# Designing a minibinder against a ricin B lectin domain

A phenylalanine sits on a helix amid the loops of the target, a ricin B lectin domain-containing protein from Physalacriaceae. Together with a nearby methionine, it offers a nonpolar surface bordered by polar and charged side chains.

Target sequence: MSLSRTRTPKLVSGVYRIISEASHSTVRVHQHGKPIVLSHRYELLGVFEQWELTEQEKGGFLIRSMGLTLGQVGAENDIMIINGGNPIAFIVEPLGDGLYTVKAPGDDGLYWNISQPPTRQHPEVHVKLGAGAVDGEFEPTQLWRFERLDDDSGAYF

Starting minibinder, 65 residues: MTKEEKIEDVIEALKKVIEDYKEWYKEILNAAKKSGDVESYFKILEKLTKSFVESVKRILKKLDE

In silico complex, binder last:
């Protein structure tokens, strides 16, 4: 019997859909100047849920949609595409079984998190920075899958 | 869902997609003007436009469900 879990490979630079383990919906940007979201209703295909990840030499990834980079959090730890300023290189760490966490740089222990899965009554849920598990036991609301799109030689739109 | 309700949902979805497309198109054009890297931003506009077309097609297919 195998005693090990399926390994989650180290993430490489590429173009991805980012999928919540809690809801199985994709991370999206719907409106300029608004936080990134998970959505119960989705009508926007393509670039609105496609993220270019570029690994940095100092570690972490710049994460872009439509040529613009995620970087700024508001007073409520919302994550949004910035227009100017300094981008944030998010640390993407494998956890096993195809799951990853996405952590803000520094020592604050803040991770990409949702408060609840989206539903018909609450159809858009912000992806925010929130405290992670103290003992490494992350909740599905802080766990993500990365579906690579560009390893099919640009068969994505 | 009635035919009338389905049509209303499709119209509302189209309005949202059109508005989001217009706002993003404008923002990307502004970025192109500021950067001087016109070719890269035109490629991004092309991808945005393809995404819009595919989104409209998906919304319209809901009338066939």
């Amino acid at each position: 019997m195998s005693l090990s879990r399926t390994r989650t490979p180290k993430l490489v630079s590429g173009v991805y859909r980012i999928i919540s383990e809690a809801s199985h919906s994709t991370v999206r940007v719907h409106q300029h100047g608004k936080p990134i979201v998970l959505s119960h209703r989705y009508e926007l295909l393509g670039v609105f849920e496609q993220w270019e990840l570029t690994e940095q030499e100092k570690g972490g990834f710049l994460i872009r949609s439509m040529g613009l980079t995620l970087g700024q959090v508001g007073a409520e730890n919302d994550i949004m595409i910035i227009n100017g300023g300094n981008p944030i290189a998010f640390i993407v760490e494998p956890l096993g079984d195809g799951l990853y966490t996405v952590k803000a740089p520094g020592d604050d222990g803040l991770y990409w998190n949702i408060s609840q899965p989206p539903t018909r009554q609450h159809p858009e849920v912000h992806v925010k920075l929130g405290a992670g598990a103290v003992d490494g036991e992350f909740e599905p609301t802080q766990l993500w899958r990365f579906e690579r799109l560009d390893d099919d030689s640009g068969a994505y739109f | 869902m009635t035919k009338e309700e389905k049509i209303e949902d499709v119209i509302e979805a189209l309005k949202k997609v059109i508005e989001d497309y217009k706002e993003w198109y404008k923002e990307i054009l502004n970025a192109a003007k500021k950067s001087g890297d016109v070719e890269s931003y035109f490629k991004i506009l092309e991808k945005l436009t393809k995404s819009f077309v595919e989104s409209v097609k998906r919304i319209l297919k809901k009338l066939d469900e």

All structures and outcomes here are computed predictions, and none has been tested by experiment.

The binder starts with two helices against the site. On helix 1, Trp24 lies among target residues that include Phe48 and Met66. On helix 2, Ser51 and Ser55 hydrogen-bond to the target's backbone. Each mutant is made from, and compared with, the best design so far, called the reference.

## Around target Glu43 and along helix 2

What does the binder swap Lys16→Arg do?

Prediction: It is expected to enhance affinity. On helix 1, the lysine only grazes target Arg41, whereas the arginine rests against it and forms a salt bridge with target Glu43. In this setting, the new contacts may outweigh the cost of bringing two positive charges together. This mutant becomes the reference.

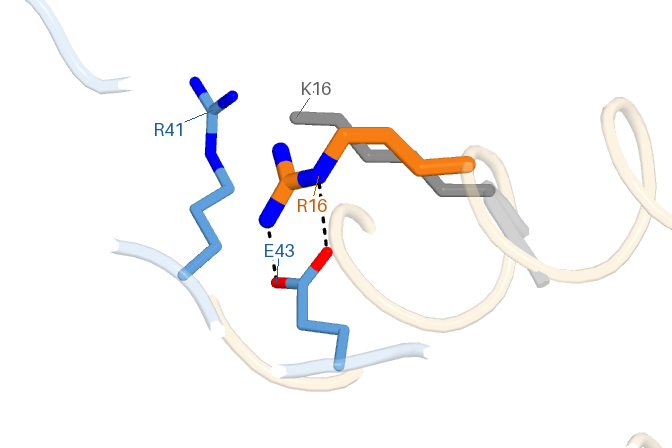
Lys16→Arg beside target Arg41 and Glu43, with the old side chain gray, the new one orange and target residues blue. The close-ups each come from a single predicted structure, whose polar contacts are dashed; the text follows the consensus of the predictions, so the two can differ.

How does the binder fare with Tyr41→Ser and Ser55→Val, both on helix 2?

Prediction: The pair is predicted to diminish binding sharply. In the reference, binder Tyr41 skims target Met66, Gly67 and Leu68, and Ser55 hydrogen-bonds to the backbone of target Leu45. Valine has no hydroxyl to make that bond, a plausible cost, but the mutant cannot be placed reliably and neither swap is tested alone.

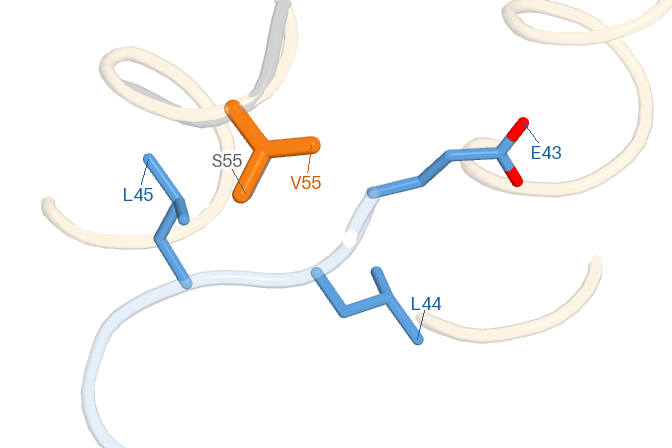
Ser55→Val, overlaid on the reference pose, with target Glu43, Leu44 and Leu45.

What follows from combining Ala13→Leu, Tyr41→Glu and Lys47→Leu?

Prediction: These swaps are expected to reduce affinity greatly. Beforehand, binder Ala13 sits against target Glu43, and Tyr41 is at the fringe of the site. Binder Lys47 lies along target Ala155, Tyr156 and Phe157, hydrogen-bonding to the backbone of the last. A leucine side chain cannot make such a bond, though with no dependable pose the cause stays open.

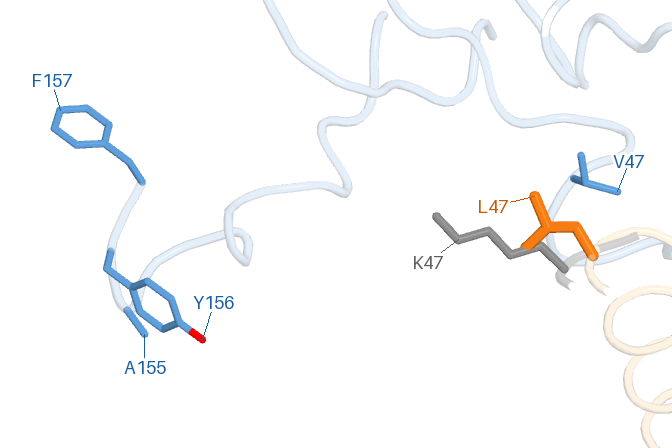
Lys47→Leu with target Val47, Ala155, Tyr156 and Phe157.

## The edge at target His32 and Asn83

What happens with two histidines on helix 1, Glu27→His and Lys34→His?

Prediction: This mutant is predicted to diminish binding. Binder Glu27 hydrogen-bonds to target His32 and Asn83, while His27 keeps only a packing contact with His32. Position 34 gives up its faint touch on target Asn83. Losing hydrogen bonds without gaining anything in exchange may explain the result.

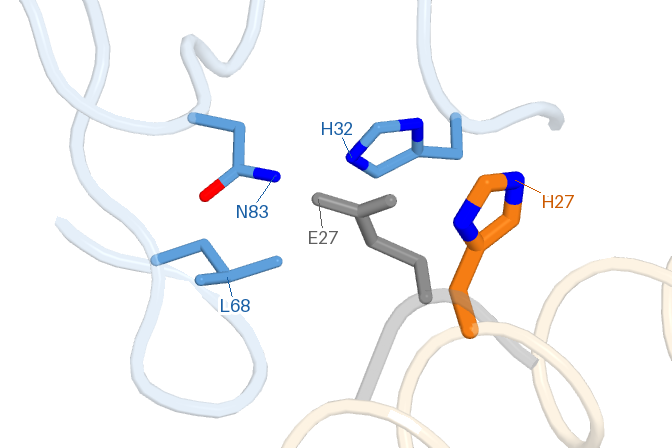
Glu27→His near target His32, Leu68 and Asn83.

How do Glu27→Thr and Ser51→Tyr compare with the reference?

Prediction: A large reduction in affinity is expected. The mutant has no trustworthy pose, so only the old contacts offer clues. Binder Ser51 fits against target Gly46 and Phe48 and hydrogen-bonds to the Val47 backbone, where a tyrosine ring may lack room. Threonine may also be too short to reach the partners of Glu27.

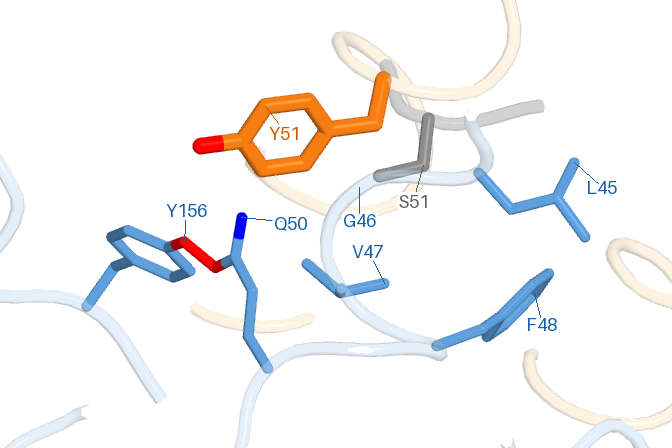
Ser51→Tyr among target Leu45, Gly46, Val47, Phe48, Gln50 and Tyr156.

What is the effect of Glu27→Leu, Ala31→Gln and Lys62→Arg?

Prediction: Together they are predicted to boost binding. Binder Leu27 gives up the glutamate's hydrogen bonds but nestles against target His32 and Leu68. Binder Gln31 reaches further than alanine and hydrogen-bonds to target Asn83, so the two positions appear to share out the nonpolar and polar work. Arg62 brushes target Glu43, where lysine has no lasting contact.

Elsewhere, binder Asp20 gains hydrogen bonds to target His30 and Gln31. No single swap can take the credit, and all three enter the reference.

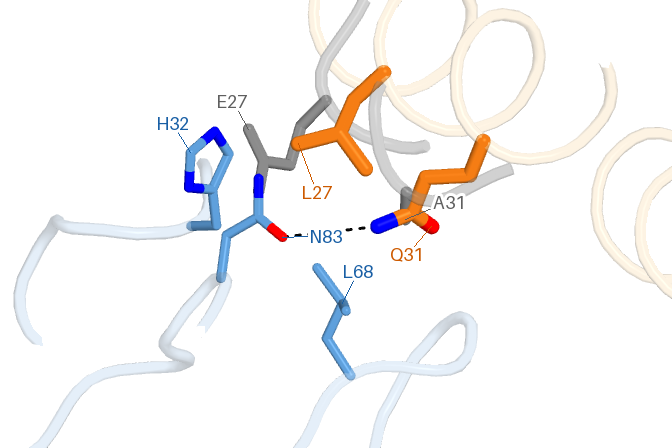
Glu27→Leu and Ala31→Gln facing target His32, Leu68 and Asn83.

## The nonpolar centre and the loop from target Arg41 to Gly46

What comes of pairing Asp20→Ala with Ile44→Leu?

Prediction: The pair is expected to reduce affinity substantially. Binder position 20 trades hydrogen bonds with target His30 and Gln31 for contact with target Leu44. Binder position 44 touches target Met66 with either side chain, yet Ser51 loses its hold on target Gly46 and Val47. Helix 2 may sit differently, but which swap is responsible is unclear.

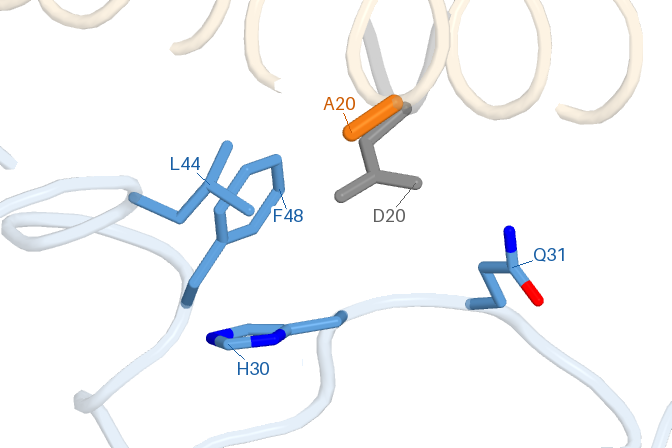
Asp20→Ala with target His30, Gln31, Leu44 and Phe48.

How does the binder respond to Arg16→Ala, Ile28→Phe and Leu48→Ala?

Prediction: Binding is predicted to diminish. Ala16 loses the arginine's contacts with target Arg41 and Glu43. Phe28 presses on target Met66 and Leu68, where isoleucine only skims Met66, but binder Leu27 loses its own contact with Leu68. Binder Ala48 still meets target Phe48, though it presumably covers less of the ring than leucine does.

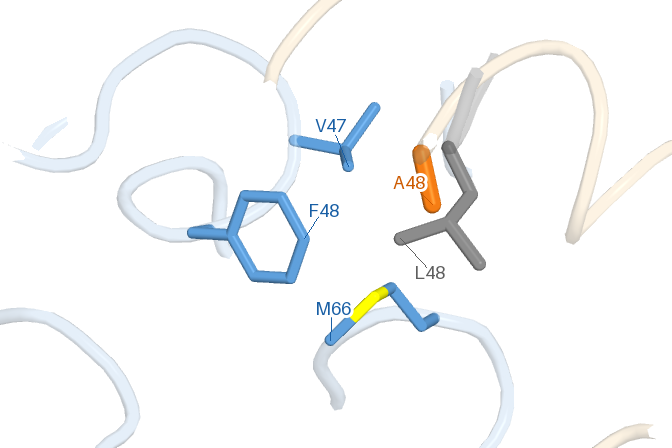
Leu48→Ala beside target Val47, Phe48 and Met66.

What does Arg16→Asn do on its own?

Prediction: Affinity is expected to stay about the same, and the reference keeps Arg16. Asparagine drops the contacts with target Arg41 and Glu43, and binder Gln31 loses its bond to target Asn83. Meanwhile, binder Arg58 and Arg62 settle against target Glu43, which may compensate. The salt bridge from position 16 thus seems dispensable in this reference.

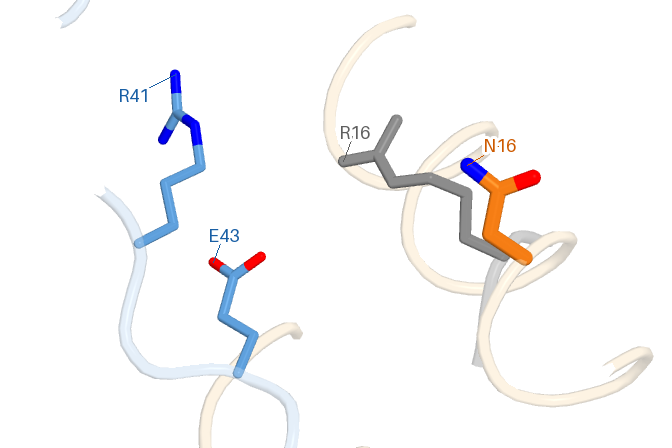
Arg16→Asn near target Arg41 and Glu43.

What about Arg16→Lys, Asp20→Asn and Ser51→Gly together?

Prediction: They are predicted to diminish binding severely. No reliable pose emerges. In the reference, all three positions make polar contacts: Arg16 with target Glu43, Asp20 with target His30 and Gln31, and Ser51 with the backbone of target Val47. Glycine removes the hydroxyl and tends to loosen helices, making it one possible cause.

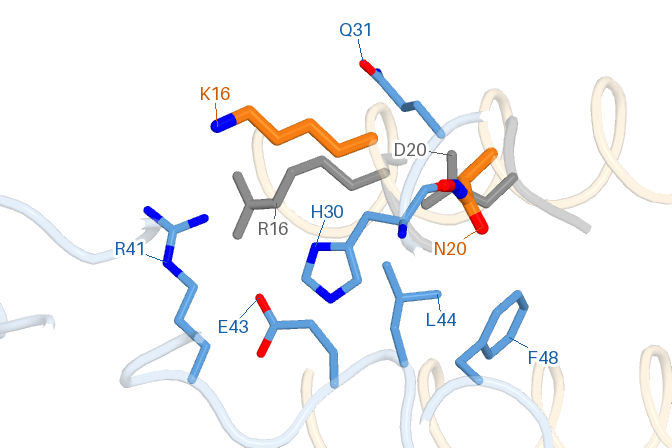
Asp20→Asn and Arg16→Lys with target His30, Gln31, Arg41, Glu43, Leu44 and Phe48.

Where do Ala13→Asn and Arg58→Ile lead?

Prediction: This mutant is expected to reduce affinity steeply. Binder position 13 stays in marginal contact with target Glu43. On helix 2, the long Arg58 side chain lies against target Leu45, while the shorter isoleucine finds no stable partner. Binder Ser51, Ser55 and Ile59 each lose a contact too, suggesting that Arg58 helps seat this helix.

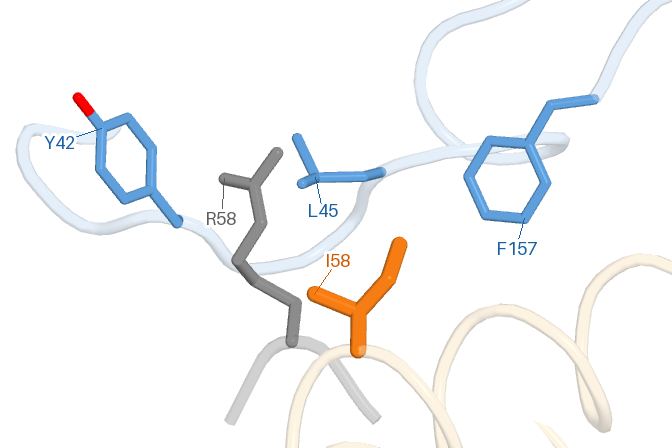
Arg58→Ile near target Tyr42, Leu45 and Phe157.

How does a mutant carrying Arg16→Phe, Glu19→Gln and Ser55→Asp fare?

Prediction: Greatly diminished binding is predicted. Neither Phe16 nor Gln19 holds a target contact. Binder position 55 shifts its hydrogen bond from the backbone of target Leu45 to that of Leu44, and Asp20 lets go of target His30 and Gln31. A negative charge may sit poorly against this loop, although the three swaps cannot be separated.

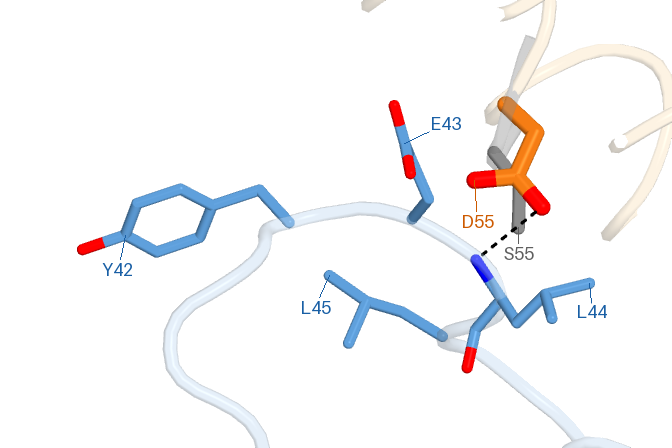
Ser55→Asp along target Tyr42, Glu43, Leu44 and Leu45.

## Around binder Trp24

What results from Arg16→Lys with Leu27→Trp?

Prediction: The swaps are expected to reduce affinity by a wide margin. Lys16 loses the contacts with target Arg41 and Glu43. Trp27 meets target His32 and Leu68 just as leucine does, but binder Gln31 no longer bonds to target Asn83. Similar losses accompany Arg16→Asn without a penalty, so the contacts alone do not explain this drop.

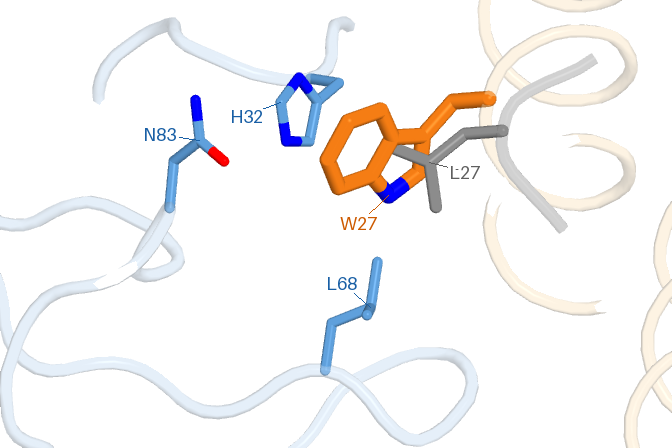
Leu27→Trp beside target His32, Leu68 and Asn83.

What happens with two alanines on helix 1, Val17→Ala and Asp20→Ala?

Prediction: The pair is predicted to boost binding. Binder position 17 stays at the margin of the interface. Ala20 exchanges the hydrogen bonds to target His30 and Gln31 for packing against target Leu44 and Phe48. Binder Trp24 gains contact with target Val29 and Phe48 while leaving Leu68.

Smaller side chains may let the helix settle onto the nonpolar centre. The same Asp20→Ala swap fares very differently alongside Ile44→Leu, so the accompanying swap matters. Both alanines are carried into the reference.

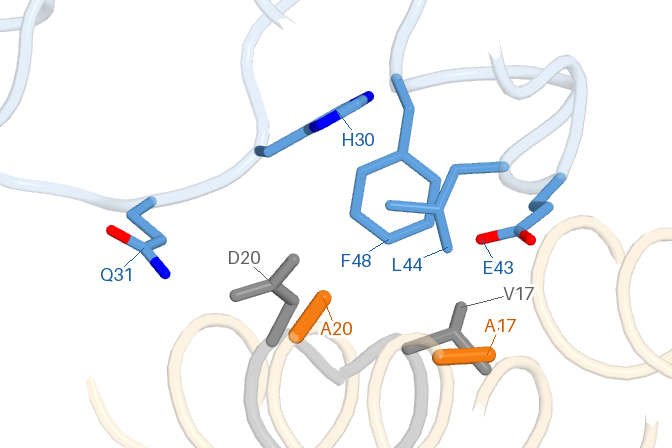
Asp20→Ala and Val17→Ala with target His30, Gln31, Glu43, Leu44 and Phe48.

What do Glu23→Arg, Lys34→Phe and Ile44→Met bring?

Prediction: They are expected to reduce affinity strongly. Arg23 turns a glancing contact into a hydrogen bond with target Gln31, Phe34 has no lasting partner, and Met44 still touches target Met66. Further along helix 1, Ala13 parts from target Glu43 and Arg16 from target Arg41. The added bond may come at the cost of fit elsewhere.

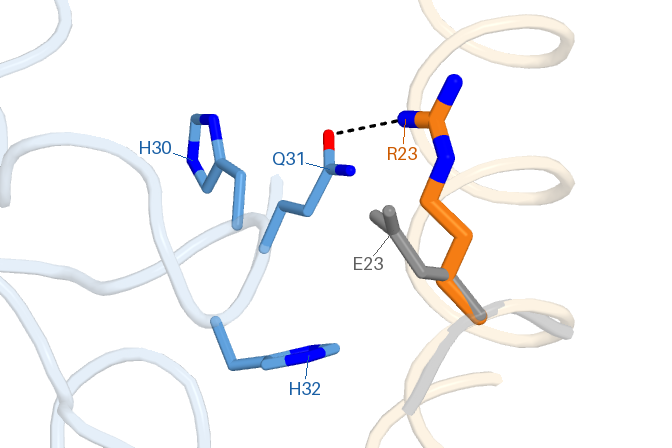
Glu23→Arg facing target His30, Gln31 and His32.

## Helix 2, from target Glu43 to Phe157

How does the single swap Arg62→Leu play out?

Prediction: It is predicted to diminish binding dramatically. Binder Arg62 lies against target Glu43 and forms a salt bridge with it, whereas leucine turns to target Tyr42. Binder Ser51 and Ser55 also lose packing contacts. Since this swap stands alone, it suggests that a long, positive side chain here helps hold helix 2 in place.

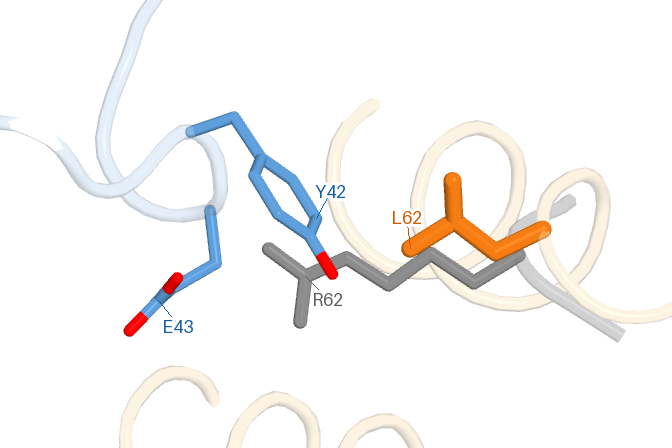
Arg62→Leu with target Tyr42 and Glu43.

What is the outcome of Arg16→Asp, Gln31→His and Leu48→Tyr?

Prediction: Affinity is expected to be much reduced. The mutant's placement is uncertain, so any reasons are tentative. Asp16 could repel target Glu43, and His31 might miss the glutamine's hydrogen bond to target Asn83. Binder Tyr48 could crowd target Phe48 where leucine fits.

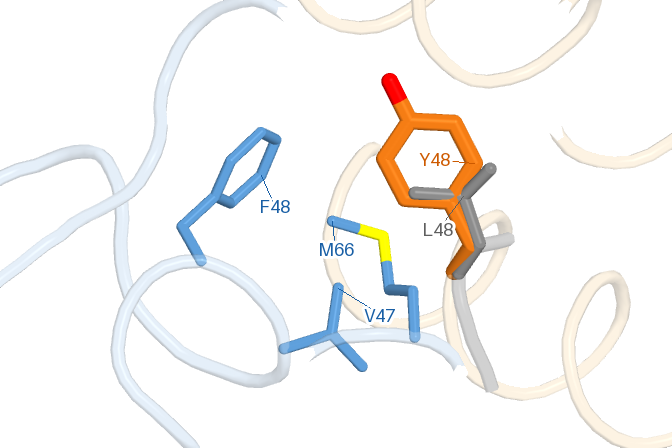
Leu48→Tyr near target Val47, Phe48 and Met66.

How do Leu27→Ile, Ile28→Lys and Lys47→Ser affect the binder?

Prediction: This combination is predicted to diminish binding heavily. Ile27 keeps target His32 but loses Leu68. Lys28 replaces nonpolar contact with target Met66 by a hydrogen bond to its backbone, and Ser47 still touches target Phe157. Binder Leu48 and Ser51 both come away from target Phe48, which points to a looser nonpolar centre.

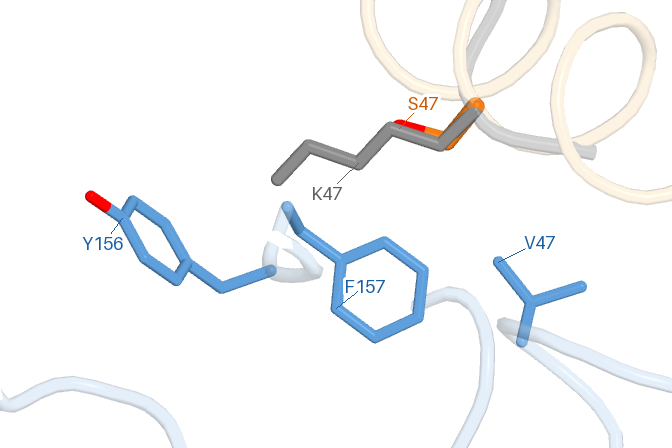
Lys47→Ser beside target Val47, Tyr156 and Phe157.

## The whole interface

The best design is the reference reached with Val17→Ala and Asp20→Ala, which also carries Lys16→Arg, Glu27→Leu, Ala31→Gln and Lys62→Arg. Its interface is modelled with confidence, and together these swaps are expected to enhance affinity greatly over the start.

Final sequence: MTKEEKIEDVIEALKRAIEAYKEWYKLILNQAKKSGDVESYFKILEKLTKSFVESVKRILKRLDE

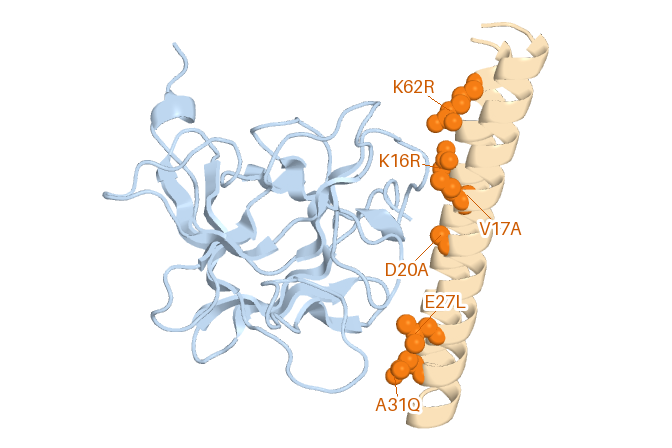
The final complex, with the target pale blue, the binder pale orange and side chains that differ from the start as orange spheres.

## What this target wants from a binder

The predictions favor a closely fitted nonpolar centre. Binder Trp24, never swapped here, lies among target Val29 to His32, Phe48, Met66 and Ile81, and hydrogen-bonds to the His30 backbone. Binder Ile28 and Ile44 cover target Met66, and binder Leu48 meets target Phe48. Along helix 1, the favored combinations are small alanines at 17 and 20, and leucine at 27 with a glutamine at 31 that reaches target Asn83.

On helix 2, the predictions favor small hydrogen-bonding serines at 51 and 55 against the target's backbone, with the long side chains of Lys47 and Arg58 on target Phe157 and Leu45. Target Glu43 is best matched by positive charge, most clearly from binder Arg62. Arginine is also preferred to lysine at 16, although asparagine does about as well as arginine where tested.

The predictions argue against leucine at 62. With less certainty, because those swaps come in groups, they also discourage replacing either serine, shortening Arg58, placing large rings at 27 or 48, and adding charge at 28.